The target is the PTS transporter subunit EIIA from Ligilactobacillus saerimneri.

Target sequence: MRKSSLVTGQQLTGANKQEALQQLAHAAATTLNLDEIEVKATLMTREALADTALISGIAIPHIIIDKEFTPRICVGLLASPLEDWDCLDGTKVHLLLAFAVPQRTLVHQQEIREISEMITQLADEQFCWRVSQAQTVAEVSAILSEER

Starting nanobody, numbered sequentially along its chain: DVQLVESGGGLVQAGGSLRLSCAASGFTLSNYAMYWGRQAPGKGREWVSGISGIGGATAYASSVKGRFTISRDNAKNTLYLQMNNLKPEDTALYYCVKDLFIGSFREDLDSDYLYWGQGTQVTVSS

Structure prediction before any mutation:
Amino acid sequence: MRKSSLVTGQQLTGANKQEALQQLAHAAATTLNLDEIEVKATLMTREALADTALISGIAIPHIIIDKEFTPRICVGLLASPLEDWDCLDGTKVHLLLAFAVPQRTLVHQQEIREISEMITQLADEQFCWRVSQAQTVAEVSAILSEER
Amino acid sequence: DVQLVESGGGLVQAGGSLRLSCAASGFTLSNYAMYWGRQAPGKGREWVSGISGIGGATAYASSVKGRFTISRDNAKNTLYLQMNNLKPEDTALYYCVKDLFIGSFREDLDSDYLYWGQGTQVTVSS
């Protein structure tokens, strides 16, 4: 329950990588009460530096803002894989698991630790496959929030 | 526990070469972005080079591009920095740095979400 409060998200309708990332940035900015232009800029700048697509149709975009806010994993779930965005294993991205964190914080250290633990599960291929099969944001949240 | 143990530093003449190593334990190195940072006497910490976990993308500070090469050996869980054509201004304590988040990659070290090794000294004499 506590970890699931760190997960937010929605279904996305973007037809390509750029549209999906723009929708994710909008949703994250709205949820976190952040400036959408700034969220989009940091997200796109990081993605341009190095592709965040992983395996099993999963990408892990980064939203890092130098302002205090409650950290979140921002989920973007697509009904169809994006044909222009390949994972390392050749699968097409359909699930975005963005972490949104302050550039620096002294008040959210526990939330940062919990988000790091939830994201670290993606180092396991079987876990990636399991979460990639989720059909709703709620299912994604439940899987990410599992106790080990 | 996460550990980063740097080695390979030393005293070298200008124009020389060194290879730094960072033995990582407590995590699978290839899943995370890893960086080399350095701190010269009386100066702040400087991002030198990075290698992403995903895709193995590399990046370099302009001051070292073409002279330094970052690489890793996944079987040995070890990060490397090959430093060629060393200059006196390369003299610094060199740090191996792990990003906290899987899939992260950055070109600066201004973050609370980095884990730092103890460092290895490189001294380049004229």
């Amino acid at each position: 329950m506590r970890k699931s409060s760190l997960v937010t998200g929605q279904q996305l309708t973007g037809a390509n990588k750029q549209e999906a990332l723009q929708q994710l940035a909008h949703a994250a900015a709205t949820t976190l009460n952040l400036d959408e232009i700034e969220v989009k800029a940091t997200l796109m700048t990081r993605e341009a530096l190095a592709d965040t697509a992983l395996i099993s149709g999963i990408a892990i975009p980064h939203i890092i803002i130098d302002k205090e806010f409650t950290p979140r994993i921002c989920v973007g779930l697509l009904a169809s894989p994006l044909e222009d965005w390949d994972c390392l294993d050749g699968t097409k991205v359909h699930l975005l698991l963005a972490f949104a964190v302050p550039q620096r914080t002294l008040v959210h250290q526990q939330e940062i630790r919990e988000i790091s633990e939830m994201i670290t599960q993606l180092a396991d291929e079987q876990f990636c496959w399991r979460v990639s099969q989720a059909q709703t944001v709620a299912e994604v949240s439940a899987i990410l929030s599992e106790e080990r | 526990d996460v550990q980063l143990v740097e080695s390979g530093g030393g005293l070298v003449q200008a124009g020389g070469s060194l290879r730094l190593s960072c033995a990582a334990s407590g995590f699978t190195l290839s899943n995370y972005a890893m960086y080399w940072g350095r701190q010269a006497p009386g100066k702040g910490r400087e991002w030198v080079s990075g290698i992403s976990g995903i895709g193995g993308a590399t990046a370099y500070a302009s001051s070292v591009k073409g002279r330094f090469t970052i690489s890793r050996d996944n079987a040995k869980n070890t990060l490397y920095l090959q430093m060629n054509n060393l200059k006196p201004e390369d003299t610094a304590l060199y740090y191996c740095v792990k990003d906290l988040f899987i899939g992260s990659f950055r070109e600066d070290l201004d973050s609370d979400y980095l884990y730092w090794g103890q460092g290895t000294q490189v001294t380049v004499s004229s």

All structures and changes in binding described here are predictions, not measurements.

The first candidate changes the binder's phenylalanine 101 to glycine, in the CDR3 loop, where the ring rests against the target's Phe99, Val101, Ile115 and Ser116. Predicted binding is greatly reduced, and no reliable binding arrangement emerges. Glycine probably leaves this largely hydrophobic patch unfilled. The starting design remains the current lead.

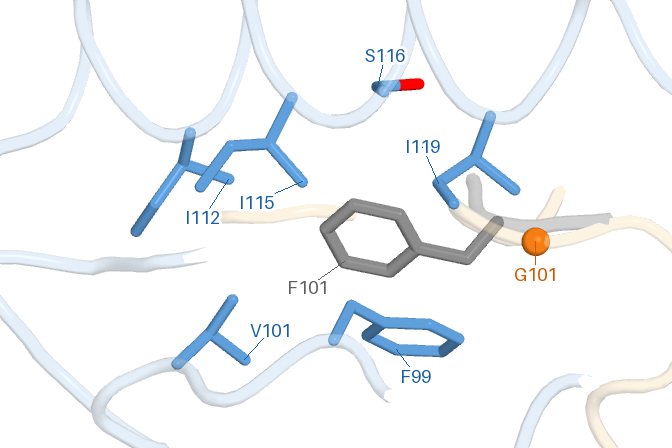
Phenylalanine 101 (gray) to glycine (orange), with target residues including Phe99, Val101 and Ile115 in blue. Only one of the repeated predictions is pictured each time, with dashes for its possible hydrogen bonds; some don't hold up in repeat predictions, and the text doesn't count them.

Next come four substitutions together: isoleucine 54 to valine in CDR2, and serine 104 to glycine, phenylalanine 105 to leucine and aspartate 110 to asparagine in CDR3. On the target, the isoleucine touches Leu54 and Leu88, the serine hydrogen-bonds to His62, the phenylalanine meets Arg46, Leu49 and Ala50, and the aspartate bonds to Gln103 and forms a salt bridge with Arg104.

This candidate is superior by the score and becomes the current lead. Val54 and Leu105 keep hydrophobic contact with the target's Leu54 and Leu49, and binder Ala57 now reaches target Ala50, although the salt bridge and the serine's bonds disappear. Smaller side chains may let the loops settle better, but no single substitution can take the credit.

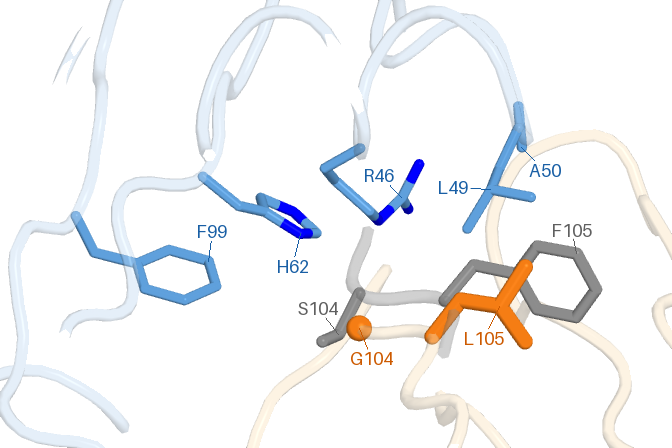
Phenylalanine 105 to leucine and serine 104 to glycine, near target Arg46, Leu49 and His62.

Another candidate combines phenylalanine 101 to glutamate, leucine 105 to phenylalanine, aspartate 108 to glycine and aspartate 112 to proline. The first two positions meet the target's Phe99 patch and Leu49, while the aspartates respectively hydrogen-bond to and graze its Gln103. The set is predicted to be severely damaging, with no dependable fit. Burying a charge in the hydrophobic patch is a plausible cause.

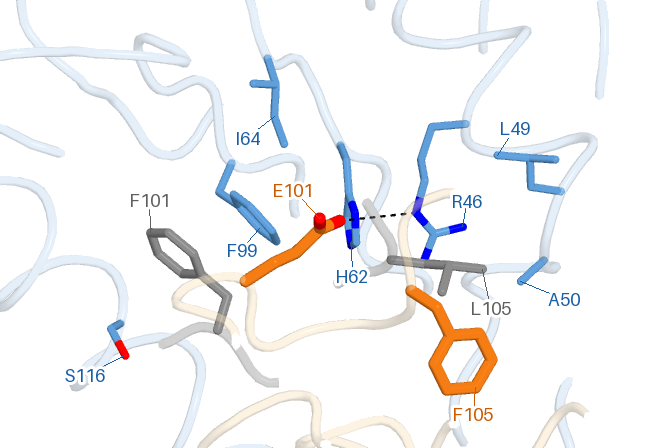
Phenylalanine 101 to glutamate and leucine 105 to phenylalanine, with target Leu49, Phe99 and Ser116.

Glutamate 107 to arginine reverses the charge of a CDR3 residue lying against target Leu49. Predicted binding is sharply reduced, and the binder's placement becomes uncertain. That contact alone does not explain it, though repulsion from the site's arginines might.

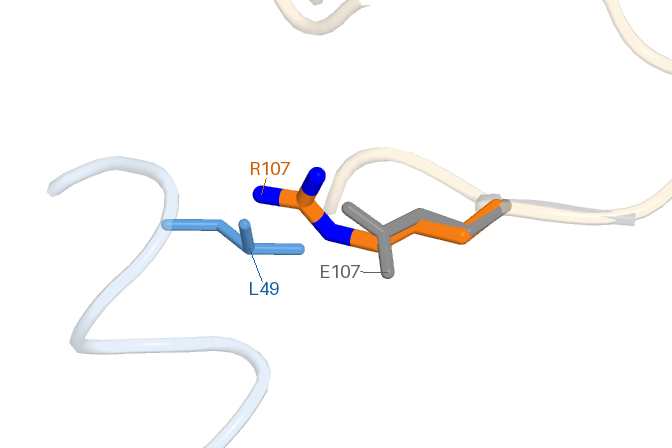
Glutamate 107 to arginine beside target Leu49, overlaid on the earlier pose.

In CDR1, asparagine 31 to arginine lengthens a residue that only brushes target Ala123. The result is inferior by the score. Arginine makes fuller contact there, but the binder loses its contact with target Ala50 and hydrogen bonds to His62 and Gln103, suggesting that a local gain shifts the wider interface.

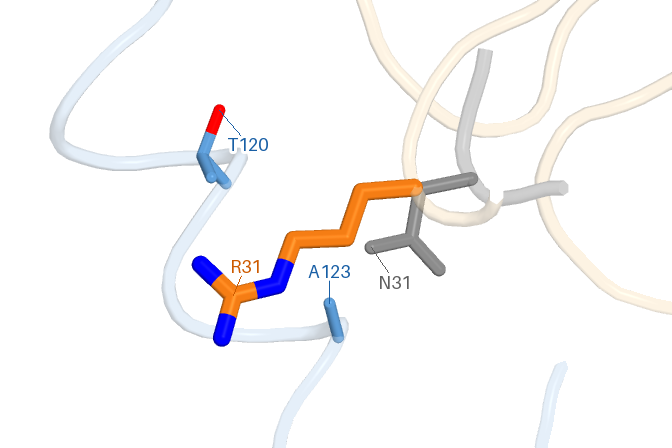
Asparagine 31 to arginine, near target Thr120 and Ala123.

The next candidate changes leucine 100 to isoleucine, glycines 103 and 104 to proline, and tyrosine 113 to serine. The leucine contacts target Ser116, the Gly103 backbone bonds to target Arg46 and His62, which Gly104 skims, and the tyrosine lies along target Pro102, Gln103, Thr105 and Ile112. Predicted binding is greatly reduced, leaving no convincing complex. The prolines may distort the loop, while serine offers much less surface than tyrosine.

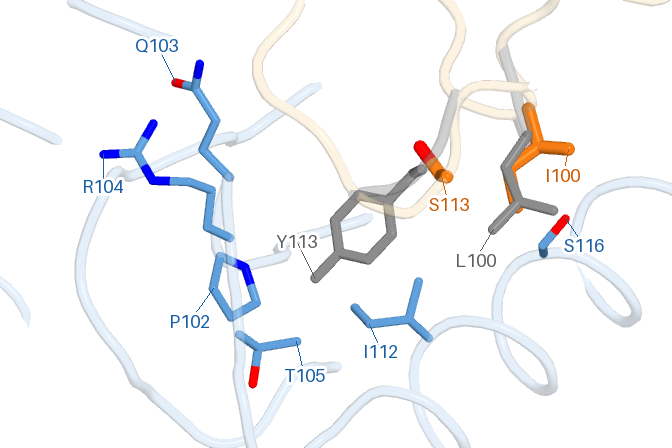
Tyrosine 113 to serine and leucine 100 to isoleucine, overlaid on the earlier pose near target Pro102, Ile112 and Ser116.

Asparagine 31 to isoleucine comes with glycine 103 to tryptophan, glycine 104 to serine and aspartate 112 to glycine. Of these, only Gly103, bonded to target Arg46 and His62, makes more than glancing contact. The combination is far inferior by the score and cannot be placed reliably. Tryptophan may be too bulky for this stretch of loop.

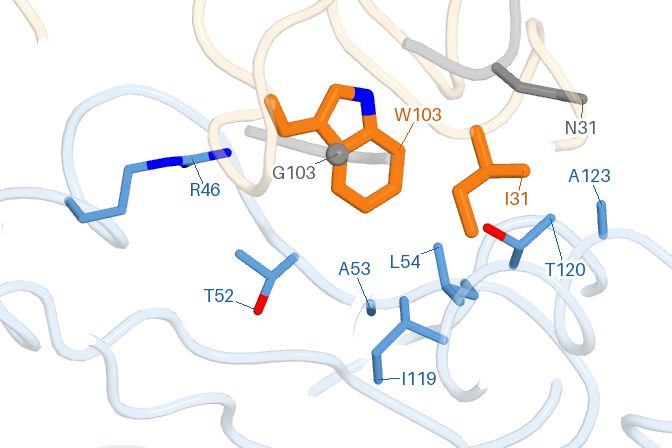
Glycine 103 to tryptophan and asparagine 31 to isoleucine, with target Arg46, Leu54 and Ala123.

Valine 54 to isoleucine, glycine 104 to leucine, leucine 105 to lysine and serine 111 to glycine follow. The first three sit by the target's Leu54, His62 and Leu49 respectively, and the serine bonds to its Gln103 backbone. Predicted binding is reduced. Ile54 additionally reaches target Leu122 and Ala123, but Lys105 only grazes the surface, and hydrogen bonds to target His62 and Gln103 vanish. These losses probably outweigh the gain.

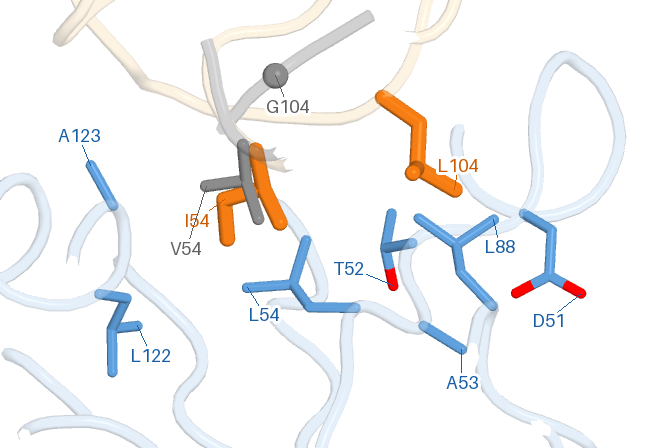
Valine 54 to isoleucine and glycine 104 to leucine near target Leu54, Leu122 and Ala123, with the old binder overlaid on the new pose.

Leucine 100 to glutamate and leucine 105 to arginine alter the residues facing target Ser116 and the Arg46 and Leu49 pair. Together they are predicted to be highly damaging, and no trustworthy arrangement is found. Both sites may prefer nonpolar side chains, and target Arg46 could repel the new arginine.

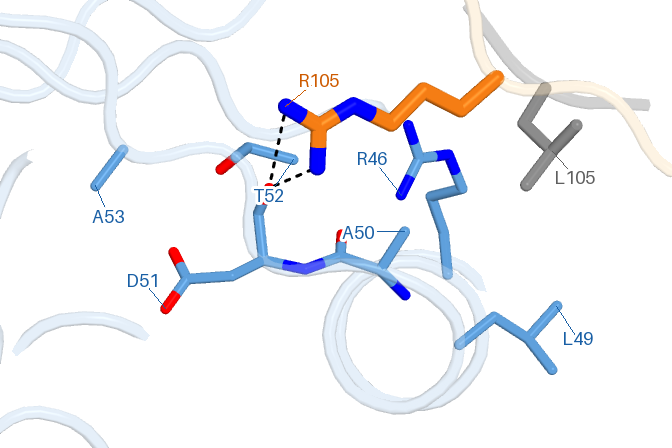
Leucine 105 to arginine, with target Arg46, Leu49 and Ala50.

Another set changes glycine 104 to serine, leucine 105 to phenylalanine, glutamate 107 to proline and leucine 114 to aspartate. The first three lie around target Arg46 and Leu49, while Leu114 has no consistent target contact. The candidate is far inferior by the score, its geometry unresolved. Since Ser104 and Phe105 were in the starting design, suspicion falls on the proline or aspartate.

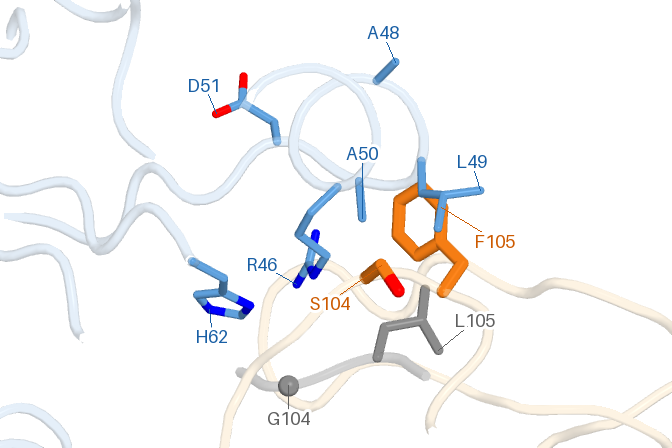
Leucine 105 to phenylalanine and glycine 104 to serine, overlaid on the earlier pose near target Arg46, Leu49 and His62.

Isoleucine 102 to serine is tried with glycine 103 to glutamate, glutamate 107 to valine and asparagine 110 to tryptophan. The isoleucine nestles against target Ile119, Thr120 and Leu122, and the others meet the target around His62, Leu49 and Arg104 respectively. Predicted binding is steeply reduced, with no credible placement. Lost hydrophobic contact and crowding could both contribute.

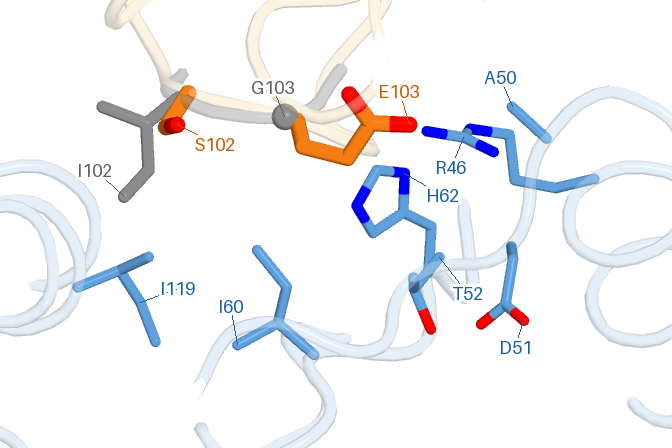
Isoleucine 102 to serine and glycine 103 to glutamate, overlaid on the earlier pose near target Arg46, His62 and Ile119.

Then come tyrosine 32 to glutamine, phenylalanine 101 to glycine, aspartate 112 to glutamate and tyrosine 113 to leucine. Tyr32 and Asp112 touch the target lightly, whereas the other two cover its surface around Phe99 and Pro102. This is predicted to be severely damaging, and the complex is poorly defined. Gly101 did similar harm alone, so little can be learned about its companions.

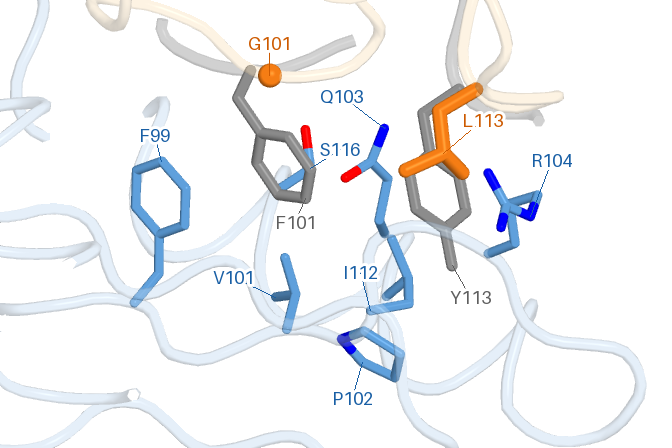
Tyrosine 113 to leucine and phenylalanine 101 to glycine, overlaid on the earlier pose near target Phe99, Pro102 and Ile112.

Leucine 100 to glutamate now appears alone, replacing a residue that leans on target Ser116 and bonds to it through the backbone. Predicted binding is reduced. Glutamate keeps both interactions and adds a hydrogen bond, which perhaps fails to repay the cost of stripping water from its charge.

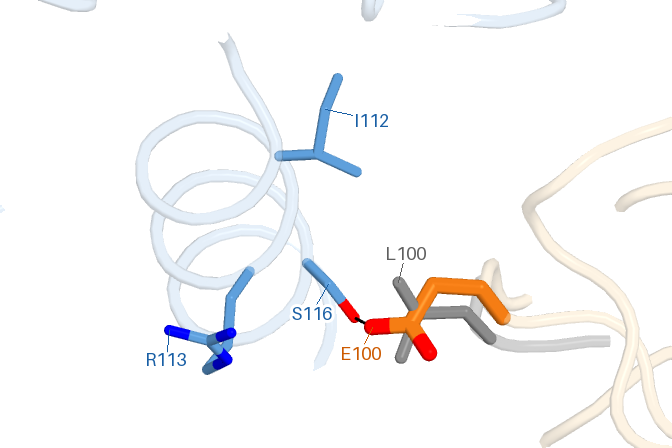
Leucine 100 to glutamate, with target Ile112, Arg113 and Ser116.

Asparagine 110 to aspartate is paired with serine 111 to tyrosine. Both old residues hydrogen-bond to target Gln103, and the asparagine also touches target Arg104. Predicted binding is improved, and both substitutions join the current lead. Asp110 restores the salt bridge to Arg104, Tyr111 reaches target Ile64, and binder Asp112 gains a backbone bond to Gln103. Charge pairing, added hydrophobic contact or both may be responsible.

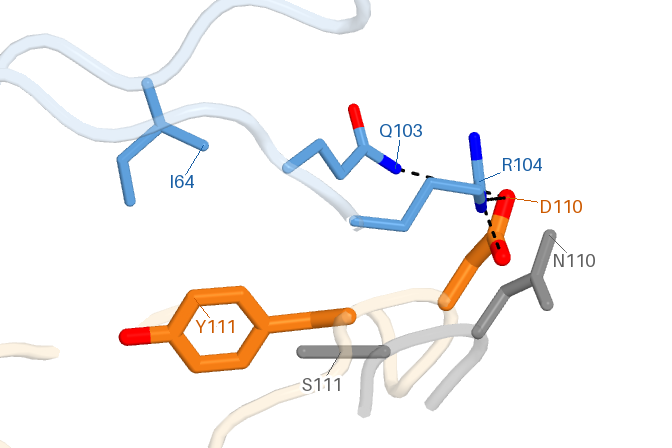
Asparagine 110 to aspartate and serine 111 to tyrosine, with target Ile64, Gln103 and Arg104.

Phenylalanine 101 to methionine replaces the ring now touching target Phe99, Val101 and Ser116. The candidate is inferior by the score. Methionine keeps the other contacts but misses Val101, suggesting that a flexible chain fills this patch less well than a flat ring.

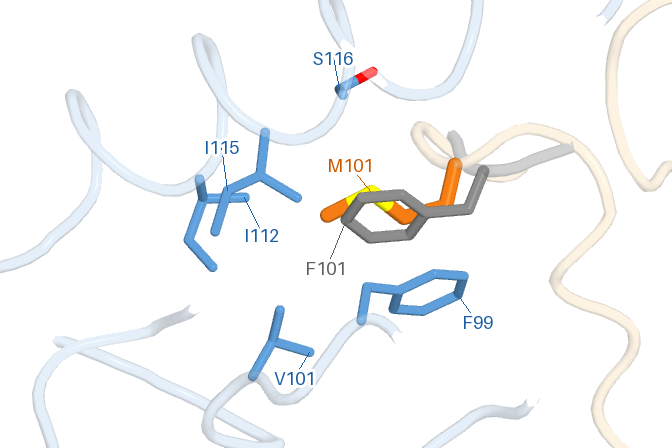
Phenylalanine 101 to methionine, with target Phe99, Val101 and Ser116.

Back in CDR1, tyrosine 32 to glutamate changes a residue that just skims target Thr120. The substitution is predicted to be damaging. Glutamate makes no lasting target contact, though losing so light a touch hardly explains the result.

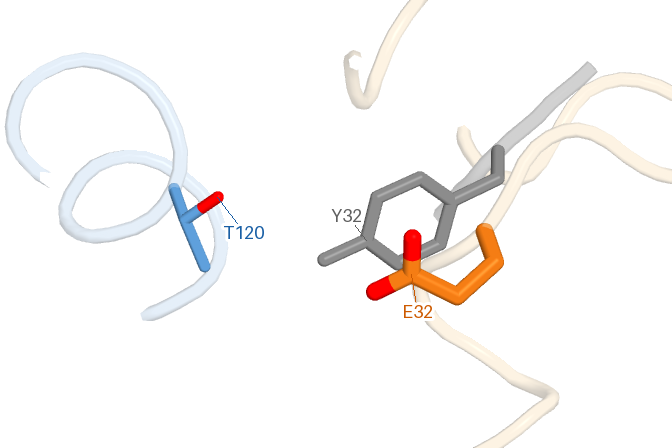
Tyrosine 32 to glutamate, beside target Thr120.

Valine 54 to tyrosine enlarges the CDR2 residue resting on target Leu54 and Leu88. It is predicted to be advantageous and enters the current lead. Tyrosine touches the same leucines, and binder Ile102 regains contact with target Thr120. The ring may cover the leucines more fully, although the contacts do not establish this.

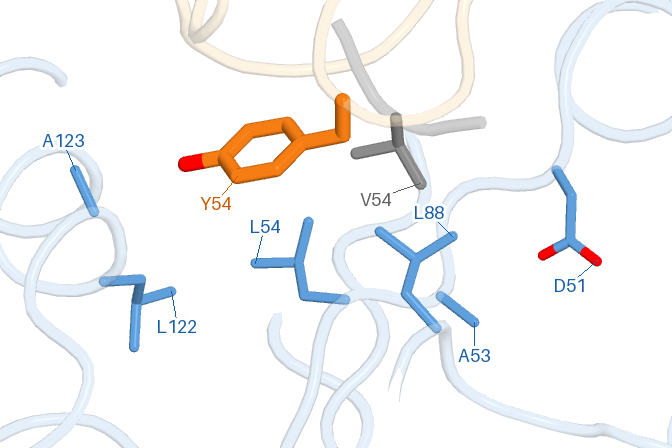
Valine 54 to tyrosine, with target Leu54, Leu88 and Leu122.

This last candidate is the best overall, differing from the start by Tyr54, Gly104, Leu105 and Tyr111. Its predicted binding is greatly improved over the starting design, with moderate confidence in the modelled interface.

Final sequence: DVQLVESGGGLVQAGGSLRLSCAASGFTLSNYAMYWGRQAPGKGREWVSGISGYGGATAYASSVKGRFTISRDNAKNTLYLQMNNLKPEDTALYYCVKDLFIGGLREDLDYDYLYWGQGTQVTVSS

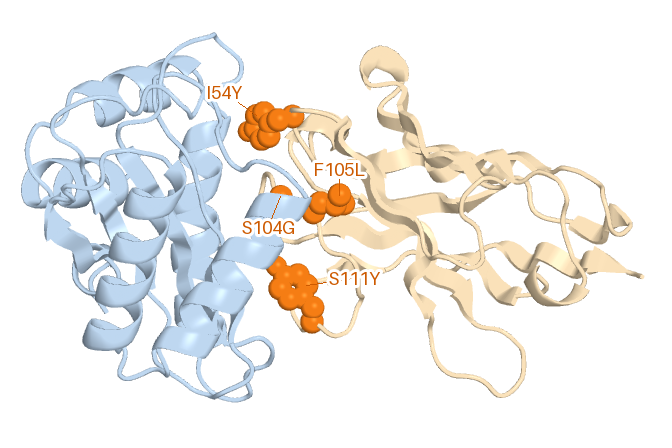
The final complex, with the target pale blue, the binder pale orange and side chains that differ from the start as orange spheres.

The predictions favor a binder whose CDR3 carries most of the interface. The clearest preference is at 101, where phenylalanine outperforms methionine and, by far, glycine against the target's Phe99 patch. Single substitutions also support leucine over glutamate at 100, glutamate over arginine at 107, tyrosine over valine at 54, and keeping Asn31 and Tyr32.

Evidence from combined substitutions is less certain. It favors hydrophobic side chains at 102 and 105 against the target's helices, glycine at 103 and a small residue at 104. It also points to aspartate at 110 opposite target Arg104, and tyrosines at 111 and 113 against target Ile64 and Pro102.

The predictions argue against putting charges in place of hydrophobic contacts, adding positive charge near target Arg46 and Leu49, and placing proline or bulky residues at binder positions 103 and 104.